The site on this target, a putative PIN-family toxin component of a toxin-antitoxin system from Bacteroidota, posed a problem of mixed chemistry. Nonpolar side chains on its helices lay among glutamates, arginines and exposed loop backbone, so a binder had to cover greasy surface while accommodating the charged and polar groups beside it. All structures and effects on binding described here were computed rather than measured, and they may be mistaken.

Target sequence: MRLILDTNVLVSANIQRSYPYFIVDRVFVDSTLQLCISEELFAEYVEVLNREKFAKFLDFHTRAQALLRDIGTYALKFTPTTKVTLISDEPDNRLLELAETCGADYLVTGNTNDFKMTEYKGTKIVSPKEFFEVLNR

Starting minibinder, 73 residues: QQFSASFESLLDTAREIAEEFADEDPERAVDLGQLFLSAFYGSPREAADPNSPVGKRLQAAREELAREVRARQ

Modelled complex:
Amino acid sequence: MRLILDTNVLVSANIQRSYPYFIVDRVFVDSTLQLCISEELFAEYVEVLNREKFAKFLDFHTRAQALLRDIGTYALKFTPTTKVTLISDEPDNRLLELAETCGADYLVTGNTNDFKMTEYKGTKIVSPKEFFEVLNR
Amino acid sequence: QQFSASFESLLDTAREIAEEFADEDPERAVDLGQLFLSAFYGSPREAADPNSPVGKRLQAAREELAREVRARQ
Repeated sequence: MRLILDTNVLVSANIQRSYPYFIVDRVFVDSTLQLCISEELFAEYVEVLNREKFAKFLDFHTRAQALLRDIGTYALKFTPTTKVTLISDEPDNRLLELAETCGADYLVTGNTNDFKMTEYKGTKIVSPKEFFEVLNR
Repeated sequence: QQFSASFESLLDTAREIAEEFADEDPERAVDLGQLFLSAFYGSPREAADPNSPVGKRLQAAREELAREVRARQ
């Protein structure tokens, strides 16, 4: 199963033990799950997870660095060549471009309403709770 | 192959990342640019080997990022 994690899922995973945390933890222990990234998505991960505003959470940047190293090492890497302009927020379009390129089964995001659809070319757009329910069926 | 055609584009992205953090923490800025670059240039095994062509090119890029970040100070 190939999946894409929106950056907000990684942020939430490093703040508290909730559905984002359990999904991220599962990705690195379950060999049937393959996280997919692109250059642009990983650059966004690095930028957002290192923002100073998260310093208020104890050890956030230490956990973020460990997570980013693991993602950089183990994720499947793609360079999308198509452009998507369905959404006004350009980072969200890049998630759909990656999804099409890697044949993702799921796109996991805390902001499903921003995507205007629940499925894009075979990729299901789901919340962390919805995806955790998929993992436990 | 997309990785062979894109080293300059990968390095440009690494520069953009380092530039964002250079004023706050110059050493961290270089580390973050390098983290991005090493994730996409070569395989993990090649990137980890300092004697491989990939490892040597990554080290040269790290030194270049460090010089550019210092020059902003």

The binder met the site mainly through its first two helices. Each mutant was built on, and compared with, the best design so far, called the reference, which was initially the starting design.

## Mutant 1: positions 17 and 35

In p.Ile17Val + p.Leu35Val, two binder side chains each lost a carbon. Ile17, in helix 1, had rested on target Ala43, and Leu35, in helix 2, on target Leu68 and Arg69. The pair was predicted to weaken binding greatly. No reliable pose emerged, so lost nonpolar packing was only a plausible cause, and neither substitution could be singled out.

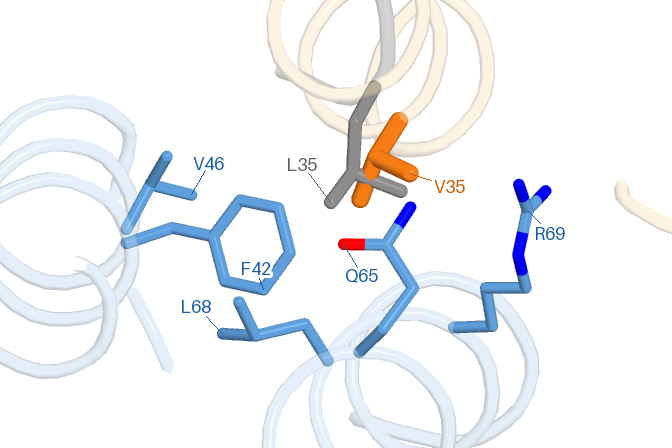
Binder p.Leu35Val near target Phe42, Val46, Leu68 and Arg69, with the old side chain gray, the new one orange and target residues blue, as in all close-ups. Each close-up shows one of several predicted models, with close polar atoms joined by dashes; the text follows the consensus of the predictions, so the two can differ.

## Mutant 2: position 32

Binder Leu32, in helix 2, lay against target Val46 and Asn50 before p.Leu32Phe. This mutant was inferior by the score. The ring kept both partners and reached target Gln65 and Leu68. Among other shifts, binder Arg28 gained a salt bridge to target Glu52 but stopped packing against Asn50. The extra bulk may have disturbed an already close fit.

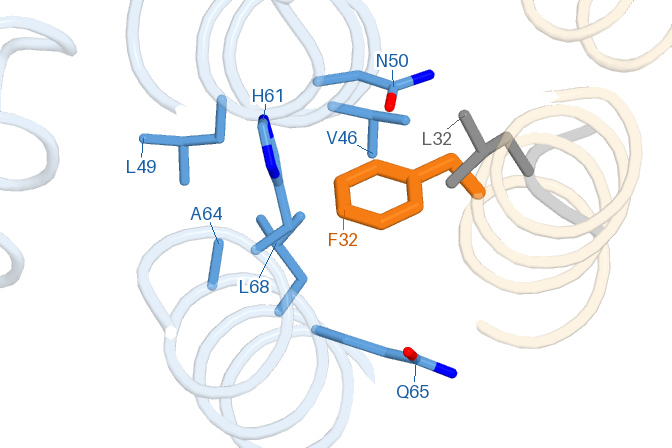
Binder p.Leu32Phe among target Val46, Asn50, Gln65 and Leu68.

## Mutant 3: position 20

The substitution p.Glu20Ser removed a helix 1 carboxylate from a binder residue that leaned on target Glu47 despite their like charges. It was computed to be highly unfavorable. The binder adopted a different pose, with Ser20 hydrogen-bonded to the backbone of target Gly72. Glutamate's packing may have mattered more than the repulsion, although the changed pose made that hard to judge.

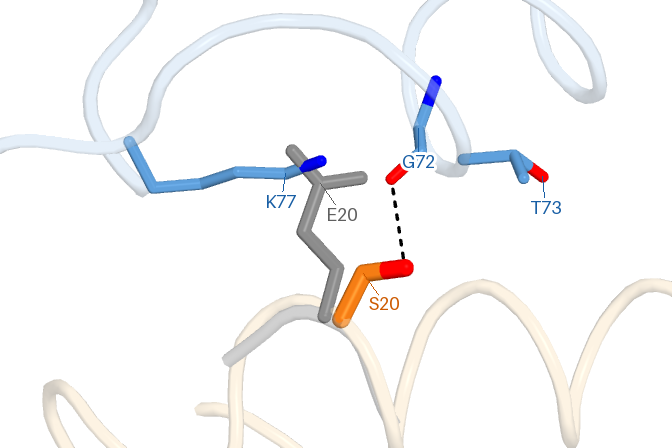
Binder p.Glu20Ser near target Gly72, Thr73 and Lys77, with the old binder laid onto the new pose.

## Mutant 4: position 10

Binder Leu10, in helix 1, only grazed target Glu39, and p.Leu10Phe enlarged it. The result was expected to be a weaker binder. Phe10 did pack against Glu39, and binder Phe36 gained contact with target Phe42, so the contacts did not explain the decline.

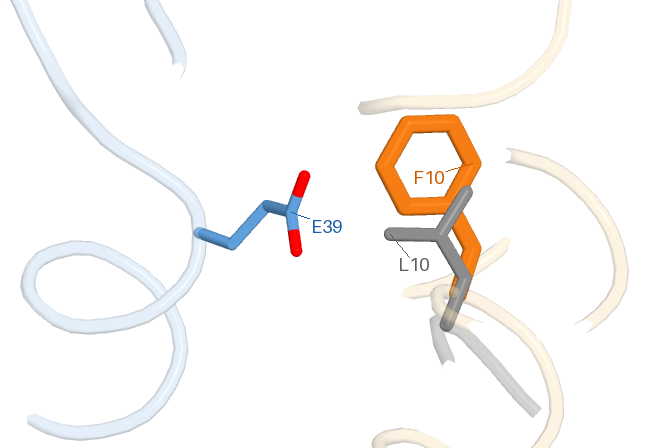
Binder p.Leu10Phe beside target Glu39.

## Mutant 5: position 39

With p.Ala39Leu, a branched chain replaced the helix 2 methyl group that sat against target Phe42 and Gly72. A large loss of binding was predicted, and the model could not place the binder with confidence. Glycine lets a neighboring helix approach closely, so there was probably little room for anything larger than alanine.

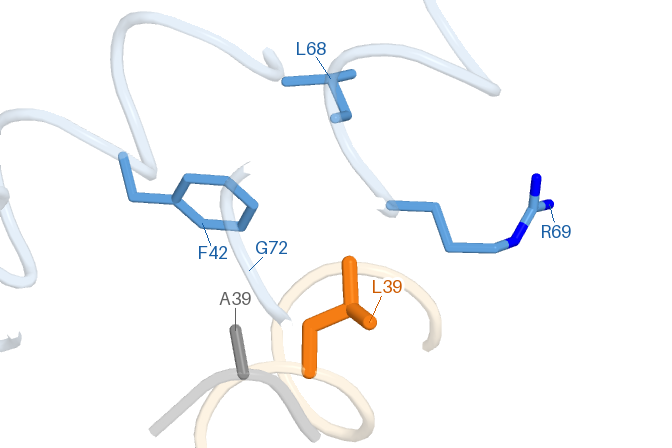
Binder p.Ala39Leu near target Phe42, Leu68, Arg69 and Gly72.

## Mutant 6: positions 32 and 36

Two helix 2 residues changed in p.Leu32Gln + p.Phe36Val. Binder Leu32 had covered target Val46 and Asn50, while binder Phe36 had covered target Glu39 and Ala43. The mutant proved far inferior by the score. Gln32 hydrogen-bonded to Asn50 but left Val46, and Val36 touched only target Phe42. Binder Phe21 also lost target Glu47. New polar contacts apparently failed to repay the lost packing, though the two substitutions could not be separated.

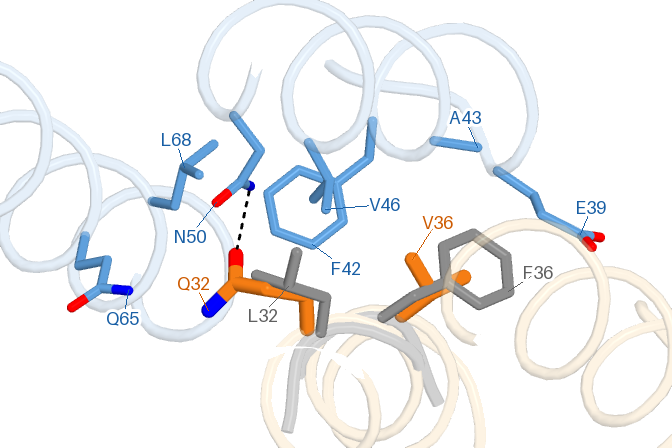
Binder p.Leu32Gln + p.Phe36Val with target Glu39, Phe42, Ala43, Val46 and Asn50.

## Mutant 7: positions 5 and 28

The combination p.Ala5Ser + p.Arg28Lys altered binder Ala5, an N-terminal loop residue with no steady partner, and binder Arg28 in helix 2, which packed against target Asn50 and hydrogen-bonded to its side chain and backbone. Together they were predicted to strengthen binding, and this mutant became the reference.

Ser5 hydrogen-bonded to target Glu39 through both its hydroxyl and its backbone. Lys28 retained the packing on Asn50 without the hydrogen bonds. Binder Phe3 also gained a backbone hydrogen bond to target Thr79, and binder Leu10 settled against Glu39. A hydroxyl suits a carboxylate and may have tethered the loop, but neither substitution was tested alone.

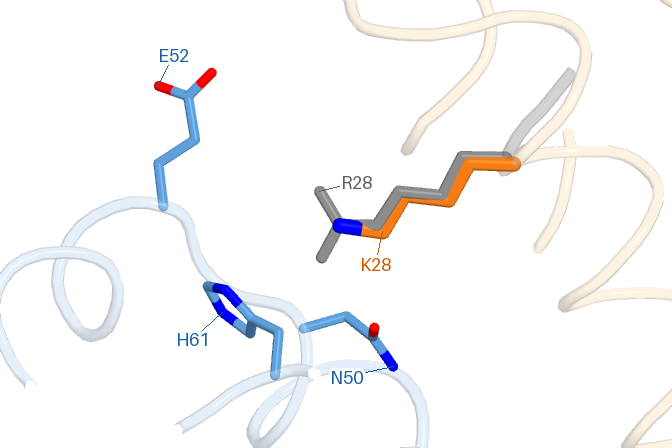
Binder p.Arg28Lys near target Asn50, Glu52 and His61.

## Mutant 8: position 39

Binder Ala39, still facing target Phe42 and Gly72, received an indole ring in p.Ala39Trp. The substitution was computed to be very unfavorable, with no trustworthy pose. As with leucine, the likeliest reason was that a larger side chain held helix 2 away from the target.

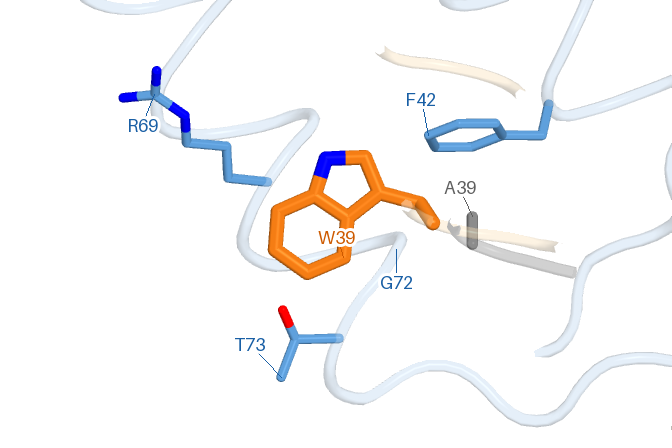
Binder p.Ala39Trp near target Phe42, Arg69, Gly72 and Thr73.

## Mutant 9: position 3

In the N-terminal loop, p.Phe3Trp changed the binder residue whose backbone hydrogen-bonded to target Thr79. Binding was predicted to weaken. Trp3 lost that bond and merely brushed target Lys77 and Thr79, suggesting that the larger ring shifted the loop without finding useful packing.

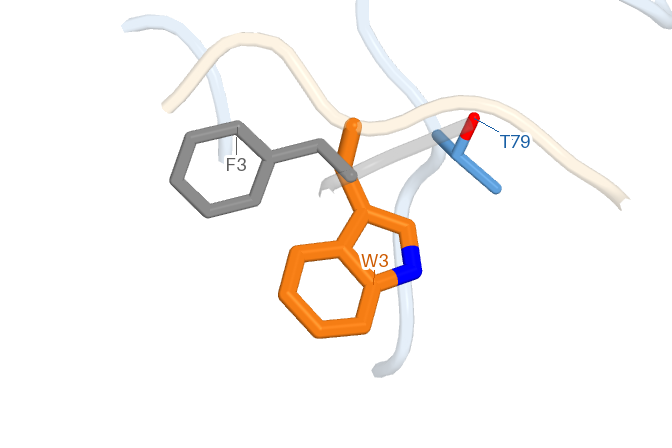
Binder p.Phe3Trp beside target Thr79.

## Mutant 10: position 40

Binder Phe40, in helix 2, nestled among target Ile37, Ser38, Glu39, Phe42 and Lys77, and p.Phe40His gave it a smaller, more polar ring. This was expected to be a much weaker binder. Its placement was too uncertain to assign contacts, but histidine would probably fill the space less well and cost more to strip of water.

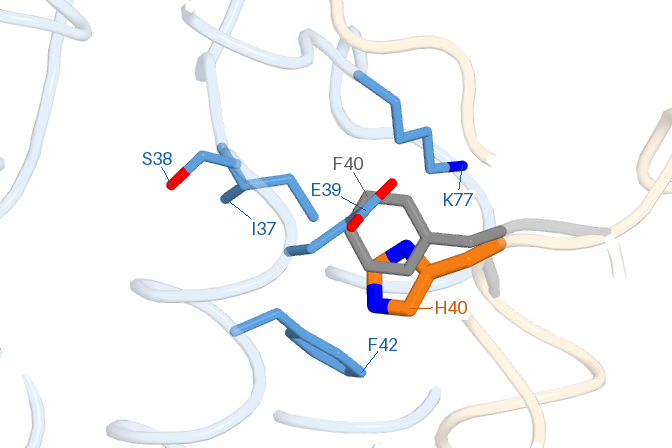
Binder p.Phe40His laid onto the reference pose, with target Ile37, Ser38, Glu39, Phe42 and Lys77.

## Mutant 11: position 28

The substitution p.Lys28Ala trimmed the binder side chain that lay along target Asn50. By the score, the mutant was markedly inferior. Ala28 made no lasting contact with the target. Arginine and lysine had both reached Asn50, so length probably mattered here, perhaps along with positive charge near target Glu52.

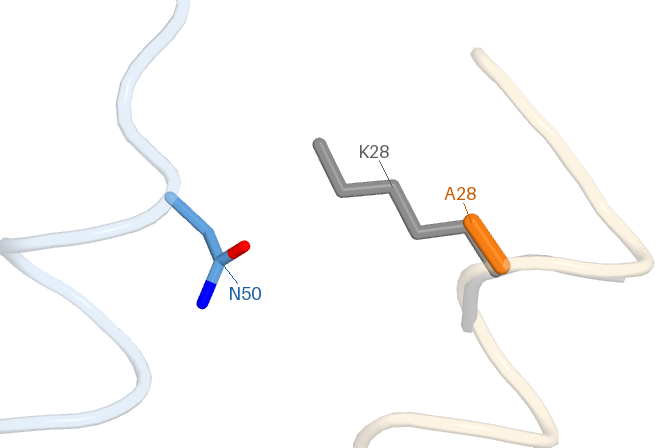
Binder p.Lys28Ala opposite target Asn50.

## Mutant 12: position 17

Here p.Ile17Val was made alone, shortening the binder residue that rested on target Ala43. It was predicted to weaken binding sharply. Val17 still touched Ala43, but binder Ser5 lost its backbone hydrogen bond to target Glu39. The missing carbon may have loosened the seating of helix 1, although the visible changes were small for so large an effect.

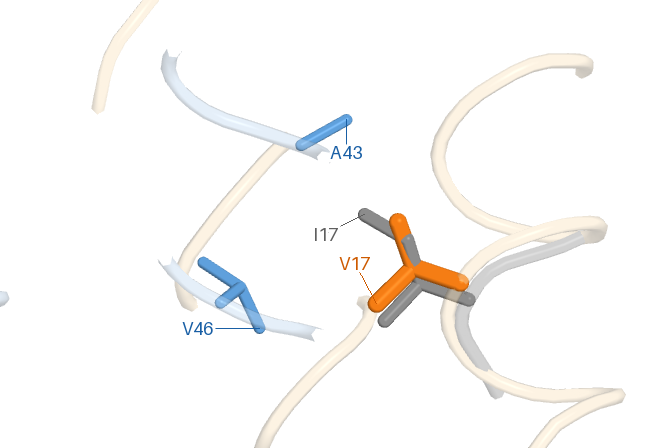
Binder p.Ile17Val near target Ala43 and Val46.

## Mutant 13: positions 3 and 28

In p.Phe3Glu + p.Lys28Ala, the substitutions fell on binder Phe3, whose backbone bonded to target Thr79, and binder Lys28, which packed against target Asn50. The combination was computed to be strongly unfavorable. Glu3 preserved the backbone bond, while Ala28 again lacked a partner. Since p.Lys28Ala alone had caused a large predicted loss, little could be concluded about the glutamate.

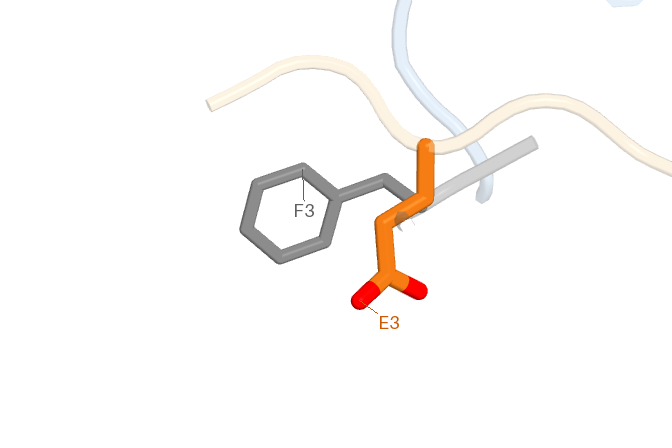
Binder p.Phe3Glu, with no target residue close enough to be drawn.

## Mutant 14: position 40

With p.Phe40Tyr, a hydroxyl was added to the binder ring that contacted target Ile37, Ser38, Glu39, Phe42 and Lys77. A far weaker binder was expected to result. Tyr40 hydrogen-bonded to the backbone of target Ile37, Ser38, Glu39 and Phe78, but no longer packed against Phe42. Burying a hydroxyl costs its bonds to water, and the new bonds apparently did not offset that cost and the lost aromatic contact.

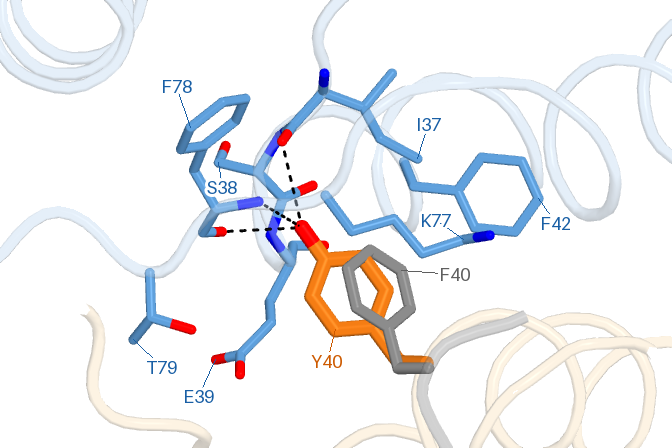
Binder p.Phe40Tyr among target Ile37, Ser38, Glu39, Phe42, Lys77 and Phe78.

## Mutant 15: position 40

The same binder phenylalanine, lodged between target Phe42 and the surrounding backbone, was enlarged by p.Phe40Trp. The mutant was inferior by the score, though less so than the histidine and tyrosine versions. Trp40 kept all the original partners and added target Phe78. Preserving the Phe42 contact may have limited the damage, while the bulk or polar NH of the indole may have fitted less well than a plain phenyl ring.

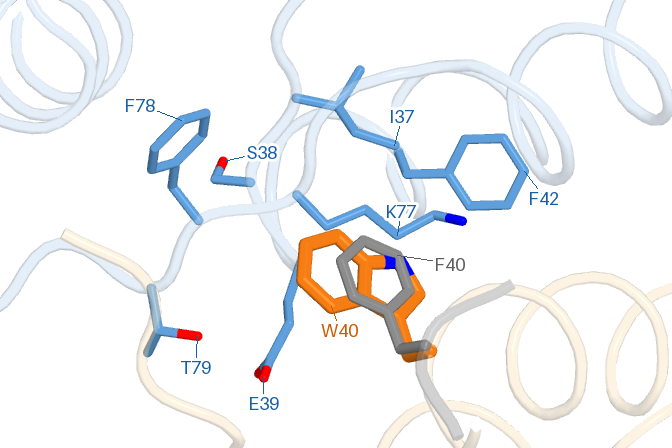
Binder p.Phe40Trp among target Ile37, Ser38, Glu39, Phe42, Lys77 and Phe78.

## Mutant 16: position 7

Binder Phe7, in helix 1, had no steady target contact when p.Phe7Asp made it acidic. The change was predicted to weaken binding severely. Asp7 also found no partner, and the hydrogen bonds from binder Phe3 to target Thr79 and from binder Ser5 to target Glu39 disappeared. Phenylalanine may have supported the binder's N-terminal structure, or the added charge may have been repelled by the acidic site.

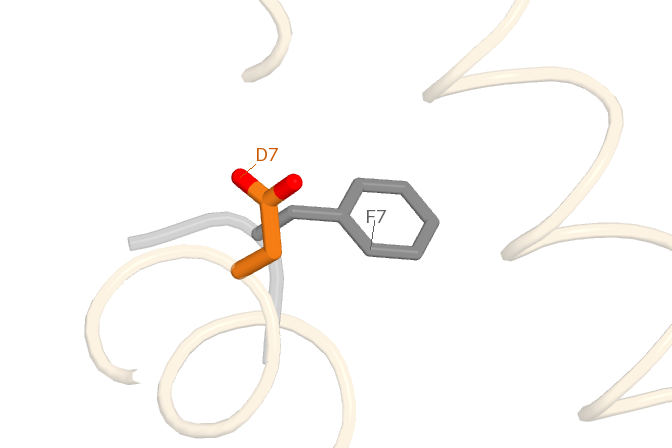
Binder p.Phe7Asp, with no target residue near enough to be drawn.

## Mutant 17: position 16

The substitution p.Glu16Arg reversed the charge of a binder helix 1 residue that had no steady target contact. It was computed to be favorable, and the mutant became the reference, retaining Ser5 and Lys28. Arg16 formed salt bridges with target Glu40 and Glu47. Binder Leu35 also gained packing against target Arg69, and binder Ala39 a backbone hydrogen bond to target Lys77. A long cationic side chain probably suited this spot because it could span two carboxylates where glutamate had offered only like charge.

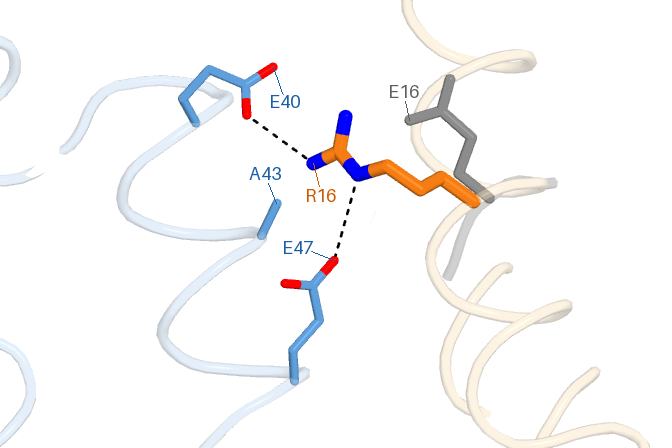
Binder p.Glu16Arg near target Glu40, Ala43 and Glu47.

## Mutant 18: positions 32 and 40

In p.Leu32Phe + p.Phe40Tyr, the changes involved binder Leu32, against target Val46 and Asn50, and binder Phe40, against target Ile37, Ser38, Glu39, Phe42 and Lys77. This mutant was expected to be a much weaker binder, and no dependable pose was found. Each substitution had been unfavorable alone in an earlier reference, and together they may have unseated helix 2.

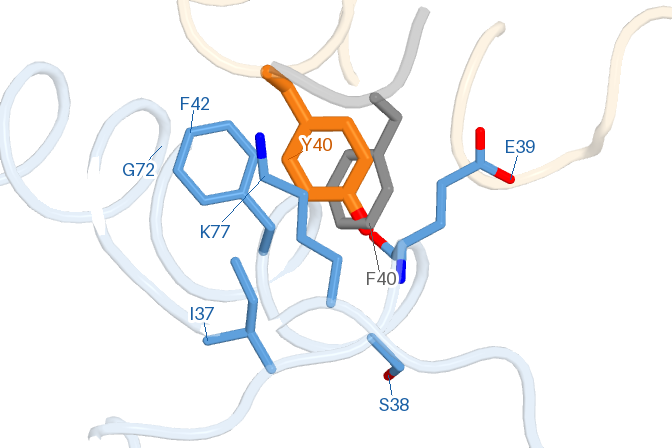
Binder p.Phe40Tyr near target Ile37, Ser38, Glu39, Phe42, Gly72 and Lys77.

## The resulting design

The best design was mutant 17, carrying p.Ala5Ser + p.Glu16Arg + p.Arg28Lys. It was predicted to bind far more strongly than the starting design, and its interface was modelled with confidence.

Final sequence: QQFSSSFESLLDTARRIAEEFADEDPEKAVDLGQLFLSAFYGSPREAADPNSPVGKRLQAAREELAREVRARQ

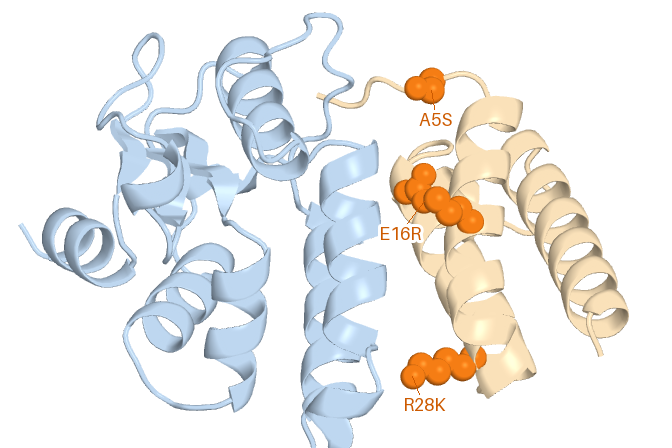
The whole final complex, with the target pale blue, the binder pale orange and the side chains that differ from the start as orange spheres.

## What the target wanted from a binder

The predictions favored a closely fitted nonpolar center. On the binder, that meant phenylalanine at 40 and a small alanine at 39, both against target Phe42, with leucine at 32 against target Val46 and isoleucine at 17 against target Ala43. Binder Phe21, Leu35 and Phe36 extended this surface, though none was tested alone.

Around that center, the predictions favored polar partners for the target's polar groups: arginine at binder position 16 for target Glu40 and Glu47, and a long basic side chain at 28 along target Asn50. Serine at 5 paired with target Glu39, although its benefit was seen only together with Lys28. Binder Glu20 was worth keeping over serine despite its acidic neighbor, and in the final model it formed a salt bridge with target Arg51.

The predictions argued against enlarging binder positions 3, 10, 32 or 39, shortening 17 or 28, putting a more polar or larger ring at 40, and replacing Phe7 with aspartate. Extra contacts alone were a poor guide, since several mutants gained them and were still expected to bind more weakly.